How can a binder hold on to a surface where aromatic rings and small nonpolar side chains lie among polar and charged groups? It has to cover the greasy parts closely while leaving polar groups a partner or access to water. That is the problem posed by this site on a cupin domain-containing protein from an unclassified Mesorhizobium.

Target sequence: MHVAAANGAAGLCIFEQWVGPGSGAPTHAHMVEEVLTVIAGEAEMWVDDRRAVLAAGQSLIIPAHRKHGFRNVASGTLHIHAVLASPIFEASFDGAAEPVRRWTA

Starting binder, a nanobody (VHH): QVQLVETGGGLVQPGGSLRLSCTASGFTISDYFMHWVRQAPGKGLEWLSSIQAKTGKESYADSVKGRFTISRDNAKNTLYLQMNSLQPDDTAVYFCARDNYYGPGPFFDYWGQGTQVTVSS

Predicted structure:
């Protein structure tokens, strides 16, 4: 985590992830817009029923409320950079009763 | 070195049951939330269940609620998934995953290599 409510952000959450082969984010949604950027490696990303493979330097805009996820489909480490239009990371796994929250004040 | 190893997958007929195990090494599961996730052929990753290993507090996705039960044995450092009333749609590779609440990322930092579950008539 680089920027969030936990360290004084008022409107943005910024973090990075290093994801091993086969690992990723299960289908989930946010109440806000997210931008995912592949810094290194390759990710299969989905938004609703649409799927694509993104490589280093490519970004995906995920509109608020859209179900999405990603998986490292390569043999090396996937490096992802993310921005959310909220100071708190909040995500709801598909079918879950309660959201996951991270980096609150 | 953190490692998660899933076992217990296999071939089962519709309506059958399986119990998956996930043995953890290199960390103590009672310090984390632990999860089960699956990937069906041609599909993305689907979250199934979580447990706070210290307290035993469980949560489930609607698709598996009432059929699957997550549990753990902290003394054996092992996570379990009891799967009942299995249907063909449950065919997938099943993974256990560690959630590090205080880590640099928002979700899972370590995964197992998965165990295949096949439900066919």
């Amino acid at each position: 985590m680089h920027v969030a409510a936990a360290n004084g952000a008022a409107g943005l959450c910024i973090f990075e992830q290093w994801v091993g082969p086969g690992s990723g984010a299960p289908t989930h949604a946010h109440m806000v817009e997210e931008v995912l950027t592949v810094i290194a490696g390759e990710a299969e990303m989905w938004v609703d029923d649409r799927r694509a493979v993104l490589a280093a330097g490519q970004s995906l805009i995920i509109p608020a409320h859209r179900k999405h996820g990603f998986r490292n489909v390569a043999s090396g480490t996937l490096h992802i950079h993310a921005v959310l239009a909220s100071p708190i990371f909040e995500a709801s796994f598909d079918g879950a009763a309660e959201p996951v929250r991270r980096w609150t004040a | 070195q953190v490692q998660l190893v899933e076992t217990g997958g296999g071939l089962v007929q519709p309506g059958g049951s399986l119990r998956l195990s996930c043995t953890a090494s290199g960390f103590t599961i009672s310090d984390y939330f632990m999860h089960w996730v699956r990937q069906a052929p041609g599909k993305g990753l689907e979250w199934l269940s979580s447990i706070q290993a210290k307290t035993g507090k469980e949560s489930y996705a609607d698709s598996v609620k009432g059929r699957f039960t997550i549990s753990r044995d902290n003394a054996k450092n092992t996570l379990y998934l009891q799967m009942n009333s299995l249907q063909p749609d449950d065919t997938a590779v099943y993974f256990c995953a560690r959630d590090n609440y205080y880590g640099p990322g928002p979700f899972f930092d370590y995964w197992g290599q998965g165990t295949q579950v096949t439900v066919s008539s």

All complexes here are modeled, and all binding outcomes are predictions rather than measurements. Residues are numbered sequentially along each chain, not by an antibody scheme.

The starting binder meets the target through its framework and its third variable loop, CDR3. Each trial makes one change to the parent, the best design so far.

## Trial 1: G103S

Q: Binder Gly103, in CDR3, only grazes target Trp103. What would you expect from G103S?

A: Expect roughly unchanged binding, so the parent stays. Serine finds no lasting contact, which suggests that its hydroxyl adds little. Binder Gln39 loses its hydrogen bond to target Arg71 without evident cost.

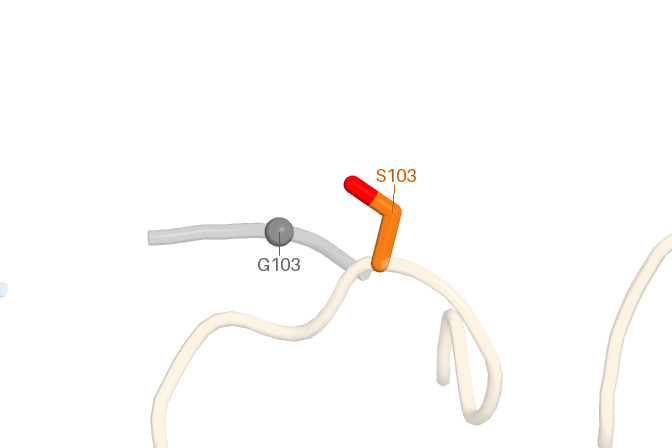
G103S, with the parent laid onto the new pose, the old residue gray and the new orange; target residues, otherwise blue, are too distant to draw. Throughout, dashed lines are the polar contacts of just the one model drawn; the text counts only contacts that most of the models share.

## Trial 2: P106I

Q: Binder Pro106, in CDR3, rests against target Phe15, Gln17, Phe89 and Trp103, and its backbone hydrogen-bonds to Arg102. Is P106I affinity-enhancing, affinity-reducing or neutral?

A: Affinity-reducing, by prediction. Isoleucine moves to target His28, Phe89, Ala91 and Phe93, while binder Phe107 loses the first three. Without proline's backbone constraint, the loop may rearrange so that neighbors compete for one surface.

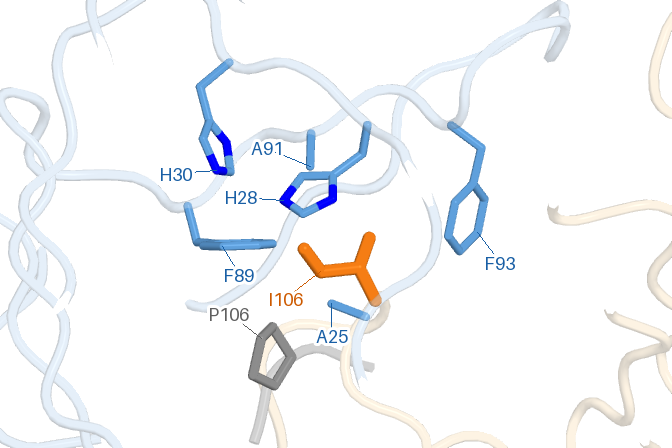
P106I, with the parent overlaid on the new pose, near target His28, Phe89, Ala91 and Phe93.

## Trial 3: P106F

Q: P106F puts an aromatic side chain in place of the proline lying against target Phe15 and Phe89. Is it worth synthesizing for tighter binding?

A: No, it is predicted to bind far worse. The variant cannot be placed reliably, so contacts offer no explanation.

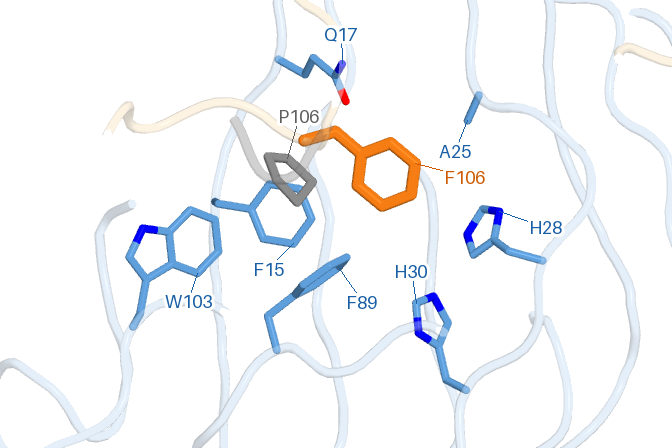
P106F with target Phe15, Gln17, His28, Phe89 and Trp103.

## Trial 4: F107Y

Q: Binder Phe107, in CDR3, nestles among target Ala25, His28, Phe89, Ala91 and Phe93. Which binds more strongly, F107Y or the parent?

A: The parent, by a large predicted margin. Tyrosine trades target Ala91 and Phe93 for Phe15, Gln17, Phe70 and Ile80, and hydrogen-bonds to Glu34 and, through its backbone, Gln17. These bonds may not repay the cost of burying a hydroxyl and moving the ring.

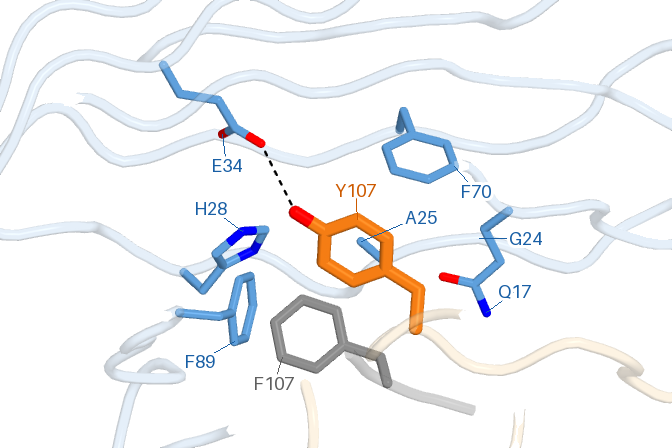
F107Y with target Gln17, His28, Glu34, Phe70 and Phe89.

## Trial 5: Y101E

Q: Binder Tyr101, in CDR3, leans on target Arg102. Would Y101E tighten or loosen the grip?

A: Tighten it, in the prediction, and this variant becomes the parent. Glutamate still lies against target Arg102. No salt bridge appears between them, but a negative charge plausibly suits the positive arginine.

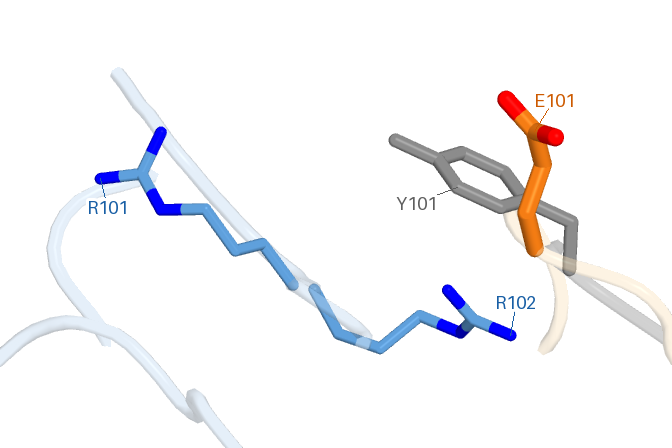
Y101E with target Arg101 and Arg102.

## Trial 6: F107A

Q: In this parent, binder Phe107 touches target Val100 as well as its earlier partners. What would you expect from F107A?

A: Expect much weaker binding. Alanine reaches only target Ala25 and Phe70. Binder Pro106 picks up target Ala25 and His28, but apparently cannot make up for the missing ring.

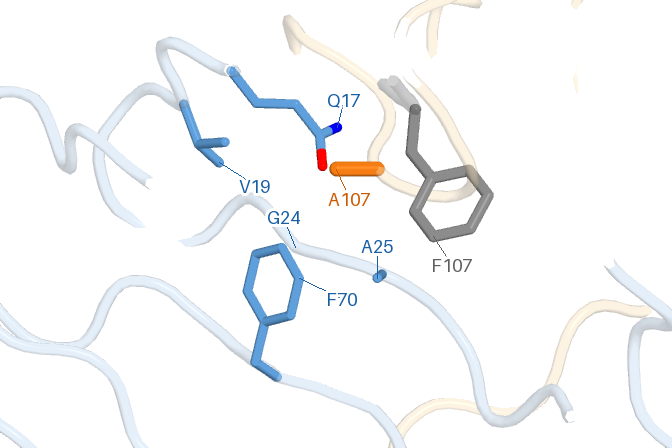
F107A, with the parent overlaid on the new pose, near target Gln17, Ala25 and Phe70.

## Trial 7: Y102D

Q: Binder Tyr102, in CDR3, has no persistent contact with the target. Does Y102D enhance affinity, reduce it or leave it alone?

A: It enhances predicted affinity and is carried forward with Y101E. Aspartate makes no lasting contact either, and binder Glu101 stops packing against target Arg102. Contacts do not explain the gain, though longer-range attraction to that arginine is possible.

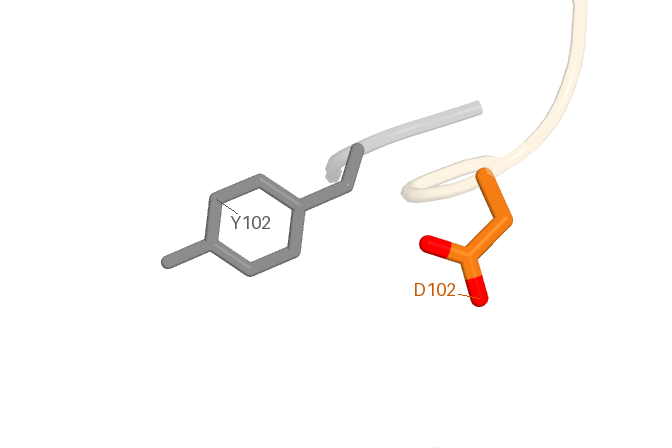
Y102D, with no target residue near enough to draw.

## Trial 8: P106Y

Q: Binder Pro106 still touches target Phe15, Gln17, Phe89 and Trp103. Is P106Y worth making for a tighter complex?

A: No, its computed binding is far worse. Tyrosine meets target Phe15, Ala25, His28, Phe70 and Phe89 and hydrogen-bonds to Glu34, but gives up Gln17, Trp103 and the backbone bond to Arg102. The site seems to prefer proline's compact shape.

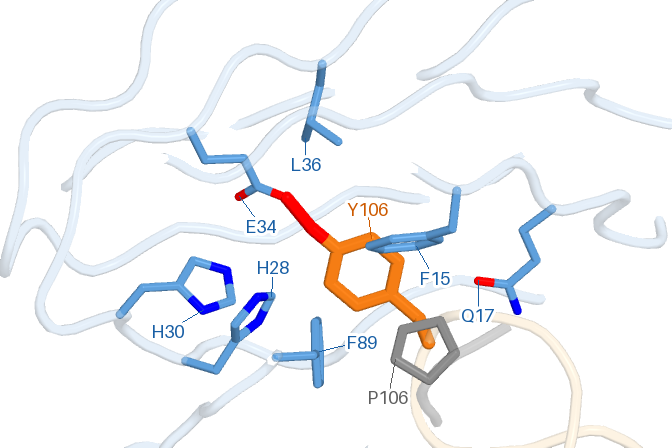
P106Y with target Phe15, Gln17, His28, Glu34 and Phe89.

## Trial 9: P106Q

Q: P106Q swaps that proline, with its mostly aromatic partners, for a flexible amide. How does it rank against the parent?

A: The parent is predicted to be much stronger. Glutamine packs only against target Gln17 and hydrogen-bonds to the backbone of Trp18, while binder Asp62 stops packing against target Gly95. Losing both rigidity and aromatic contacts is the likely cost.

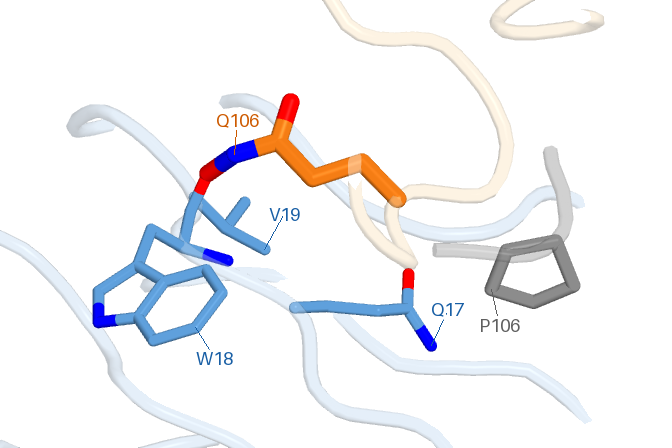
P106Q, with the parent overlaid on the new pose, near target Gln17, Trp18 and Val19.

## Trial 10: I29F

Q: Binder Ile29, in the first variable loop, CDR1, makes no stable target contact. Would I29F firm up or loosen the hold?

A: The modeled hold is firmer, and I29F joins the parent. Phenylalanine also lacks a regular target partner, so contacts give no reason. It might improve packing within the nanobody.

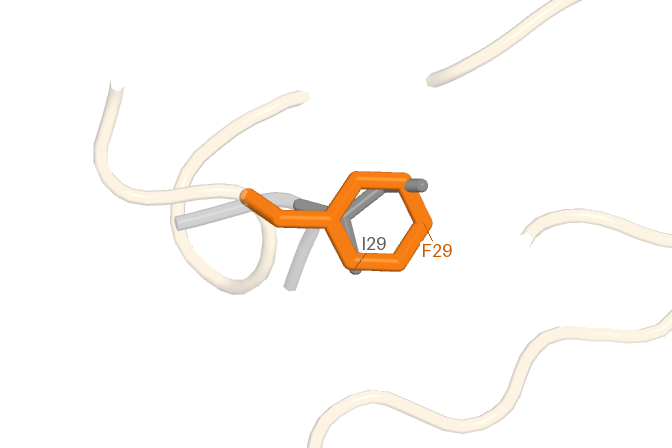
I29F, with no target residue within drawing distance.

## Trial 11: P104Y

Q: Binder Pro104, in CDR3, sits against target Trp18 and shares a backbone-to-backbone hydrogen bond with Met1. What would you expect from P104Y?

A: Expect weaker binding. Tyrosine loses both interactions and merely brushes target Met1, Phe15, Glu16 and Trp103. Proline probably holds this stretch of backbone in a useful position.

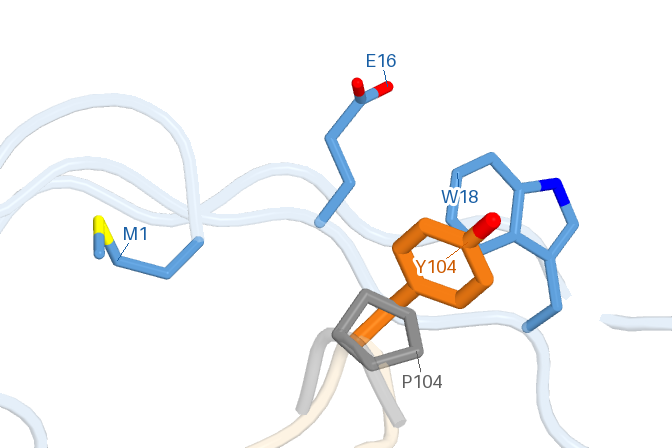
P104Y with target Met1, Glu16 and Trp18.

## Trial 12: F33M

Q: Binder Phe33, in CDR1, has no consistent partner on the target. Would you classify F33M as enhancing, reducing or neutral?

A: Neutral for predicted affinity, so the parent is kept. Methionine finds no partner either, and either nonpolar side chain seems to serve.

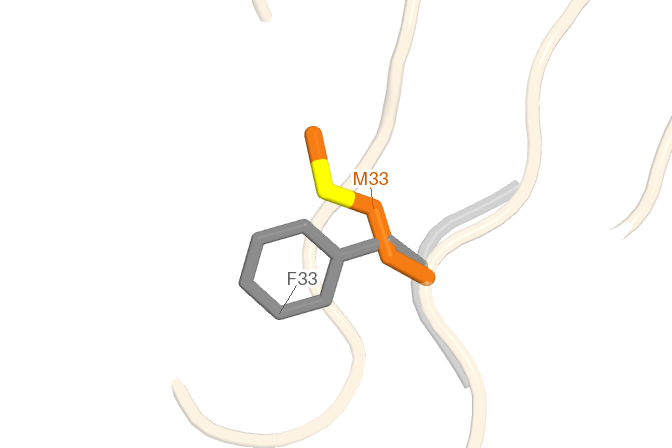
F33M, with no target residue close enough to show.

## Trial 13: F107I

Q: Binder Phe107 spans target Ala25, His28, Phe89, Ala91, Phe93 and Val100. If the goal is tighter binding, does F107I merit synthesis?

A: No, expect it to bind far worse. Isoleucine keeps only target Phe89, and binder Pro104 loses target Trp18. Being hydrophobic appears insufficient, as a branched chain lacks the reach and flat face of a ring.

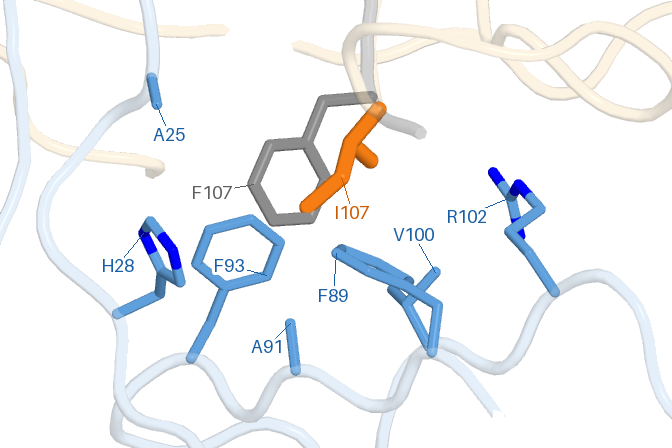
F107I with target Ala25, His28, Phe89, Ala91, Phe93 and Val100.

## Trial 14: F107S

Q: F107S puts a small polar residue in that same largely nonpolar pocket. Which is the stronger binder, variant or parent?

A: The prediction favors the parent by far. Serine hydrogen-bonds to target Gln17 and the binder shifts, gaining backbone bonds to target Arg102 but losing the one to Met1. The ring probably helps anchor the whole pose.

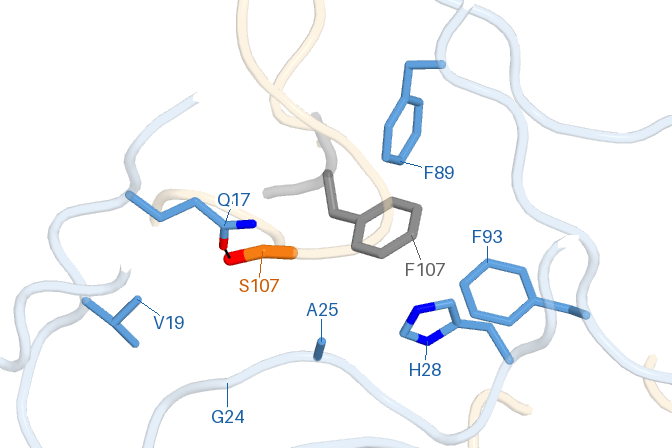
F107S with target Gln17, Ala25, His28, Phe89 and Phe93.

## Trial 15: F108H

Q: Binder Phe108, in CDR3, covers target Pro26 and Phe93. Would F108H tighten or loosen the grip?

A: Loosen it greatly, as modeled. The pose moves, and histidine lies against target Gln17 and Phe70, hydrogen-bonding to the former. Binder Pro106 loses target Phe15. A polar ring is likely a poor match for the original greasy patch.

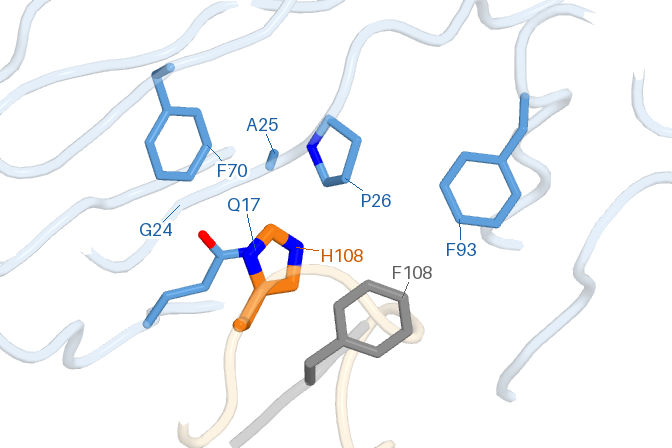
F108H with target Gln17, Pro26, Phe70 and Phe93.

## Trial 16: G105L

Q: Binder Gly105, in CDR3, lightly touches target Glu16, Gln17 and Trp103. What would you expect from G105L?

A: Expect weaker binding. Leucine packs against target Gln17 and the backbone of binder Gly103 bonds to target Trp103, but binder Pro104 leaves target Trp18. Between two prolines, the loop may need glycine's small size or backbone freedom.

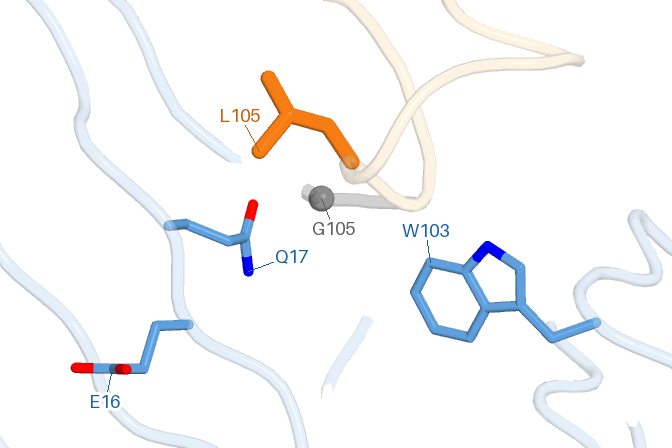
G105L with target Glu16, Gln17 and Trp103.

## What the predictions favor

The best design is Y101E+Y102D+I29F, predicted to bind far better than the start, with a confidently modeled interface.

Final sequence: QVQLVETGGGLVQPGGSLRLSCTASGFTFSDYFMHWVRQAPGKGLEWLSSIQAKTGKESYADSVKGRFTISRDNAKNTLYLQMNSLQPDDTAVYFCARDNEDGPGPFFDYWGQGTQVTVSS

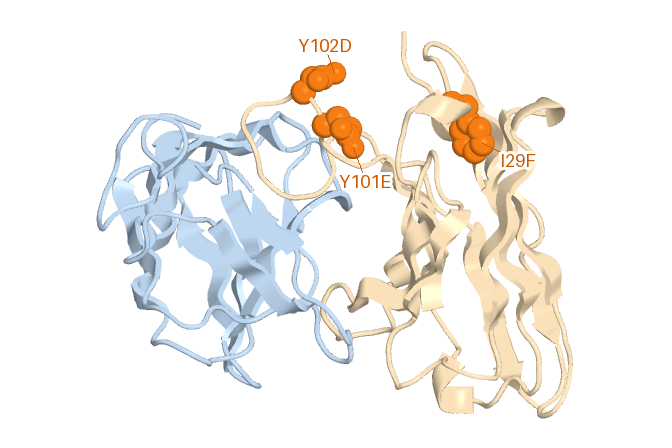
The whole final complex, with the target pale blue, the binder pale orange and the side chains changed by Y101E+Y102D+I29F as orange spheres.

The predictions favor a nonpolar CDR3 core of precise shape: compact Pro106 against target Phe15, Gln17, Phe89 and Trp103, a plain phenyl ring at 107 among target His28, Phe89 and Phe93, and another at 108 over target Pro26 and Phe93. Binder Pro104 and Gly105 appear to support this arrangement. Acidic residues at binder positions 101 and 102 and phenylalanine at 29 are also favored, despite little or no direct contact.

Around this core, binder Val37, Leu45 and Trp47 gather on target Pro26, binder Trp111 covers target Ser23 and Gly24, and binder Asp99 and Lys57 form salt bridges with target Arg102 and Glu98, respectively. No trial tests these binder positions.

The predictions argue against adding bulk at binder positions 104 to 106, shrinking the side chain at 107, or introducing polar groups at 106 to 108, even where they make a new hydrogen bond.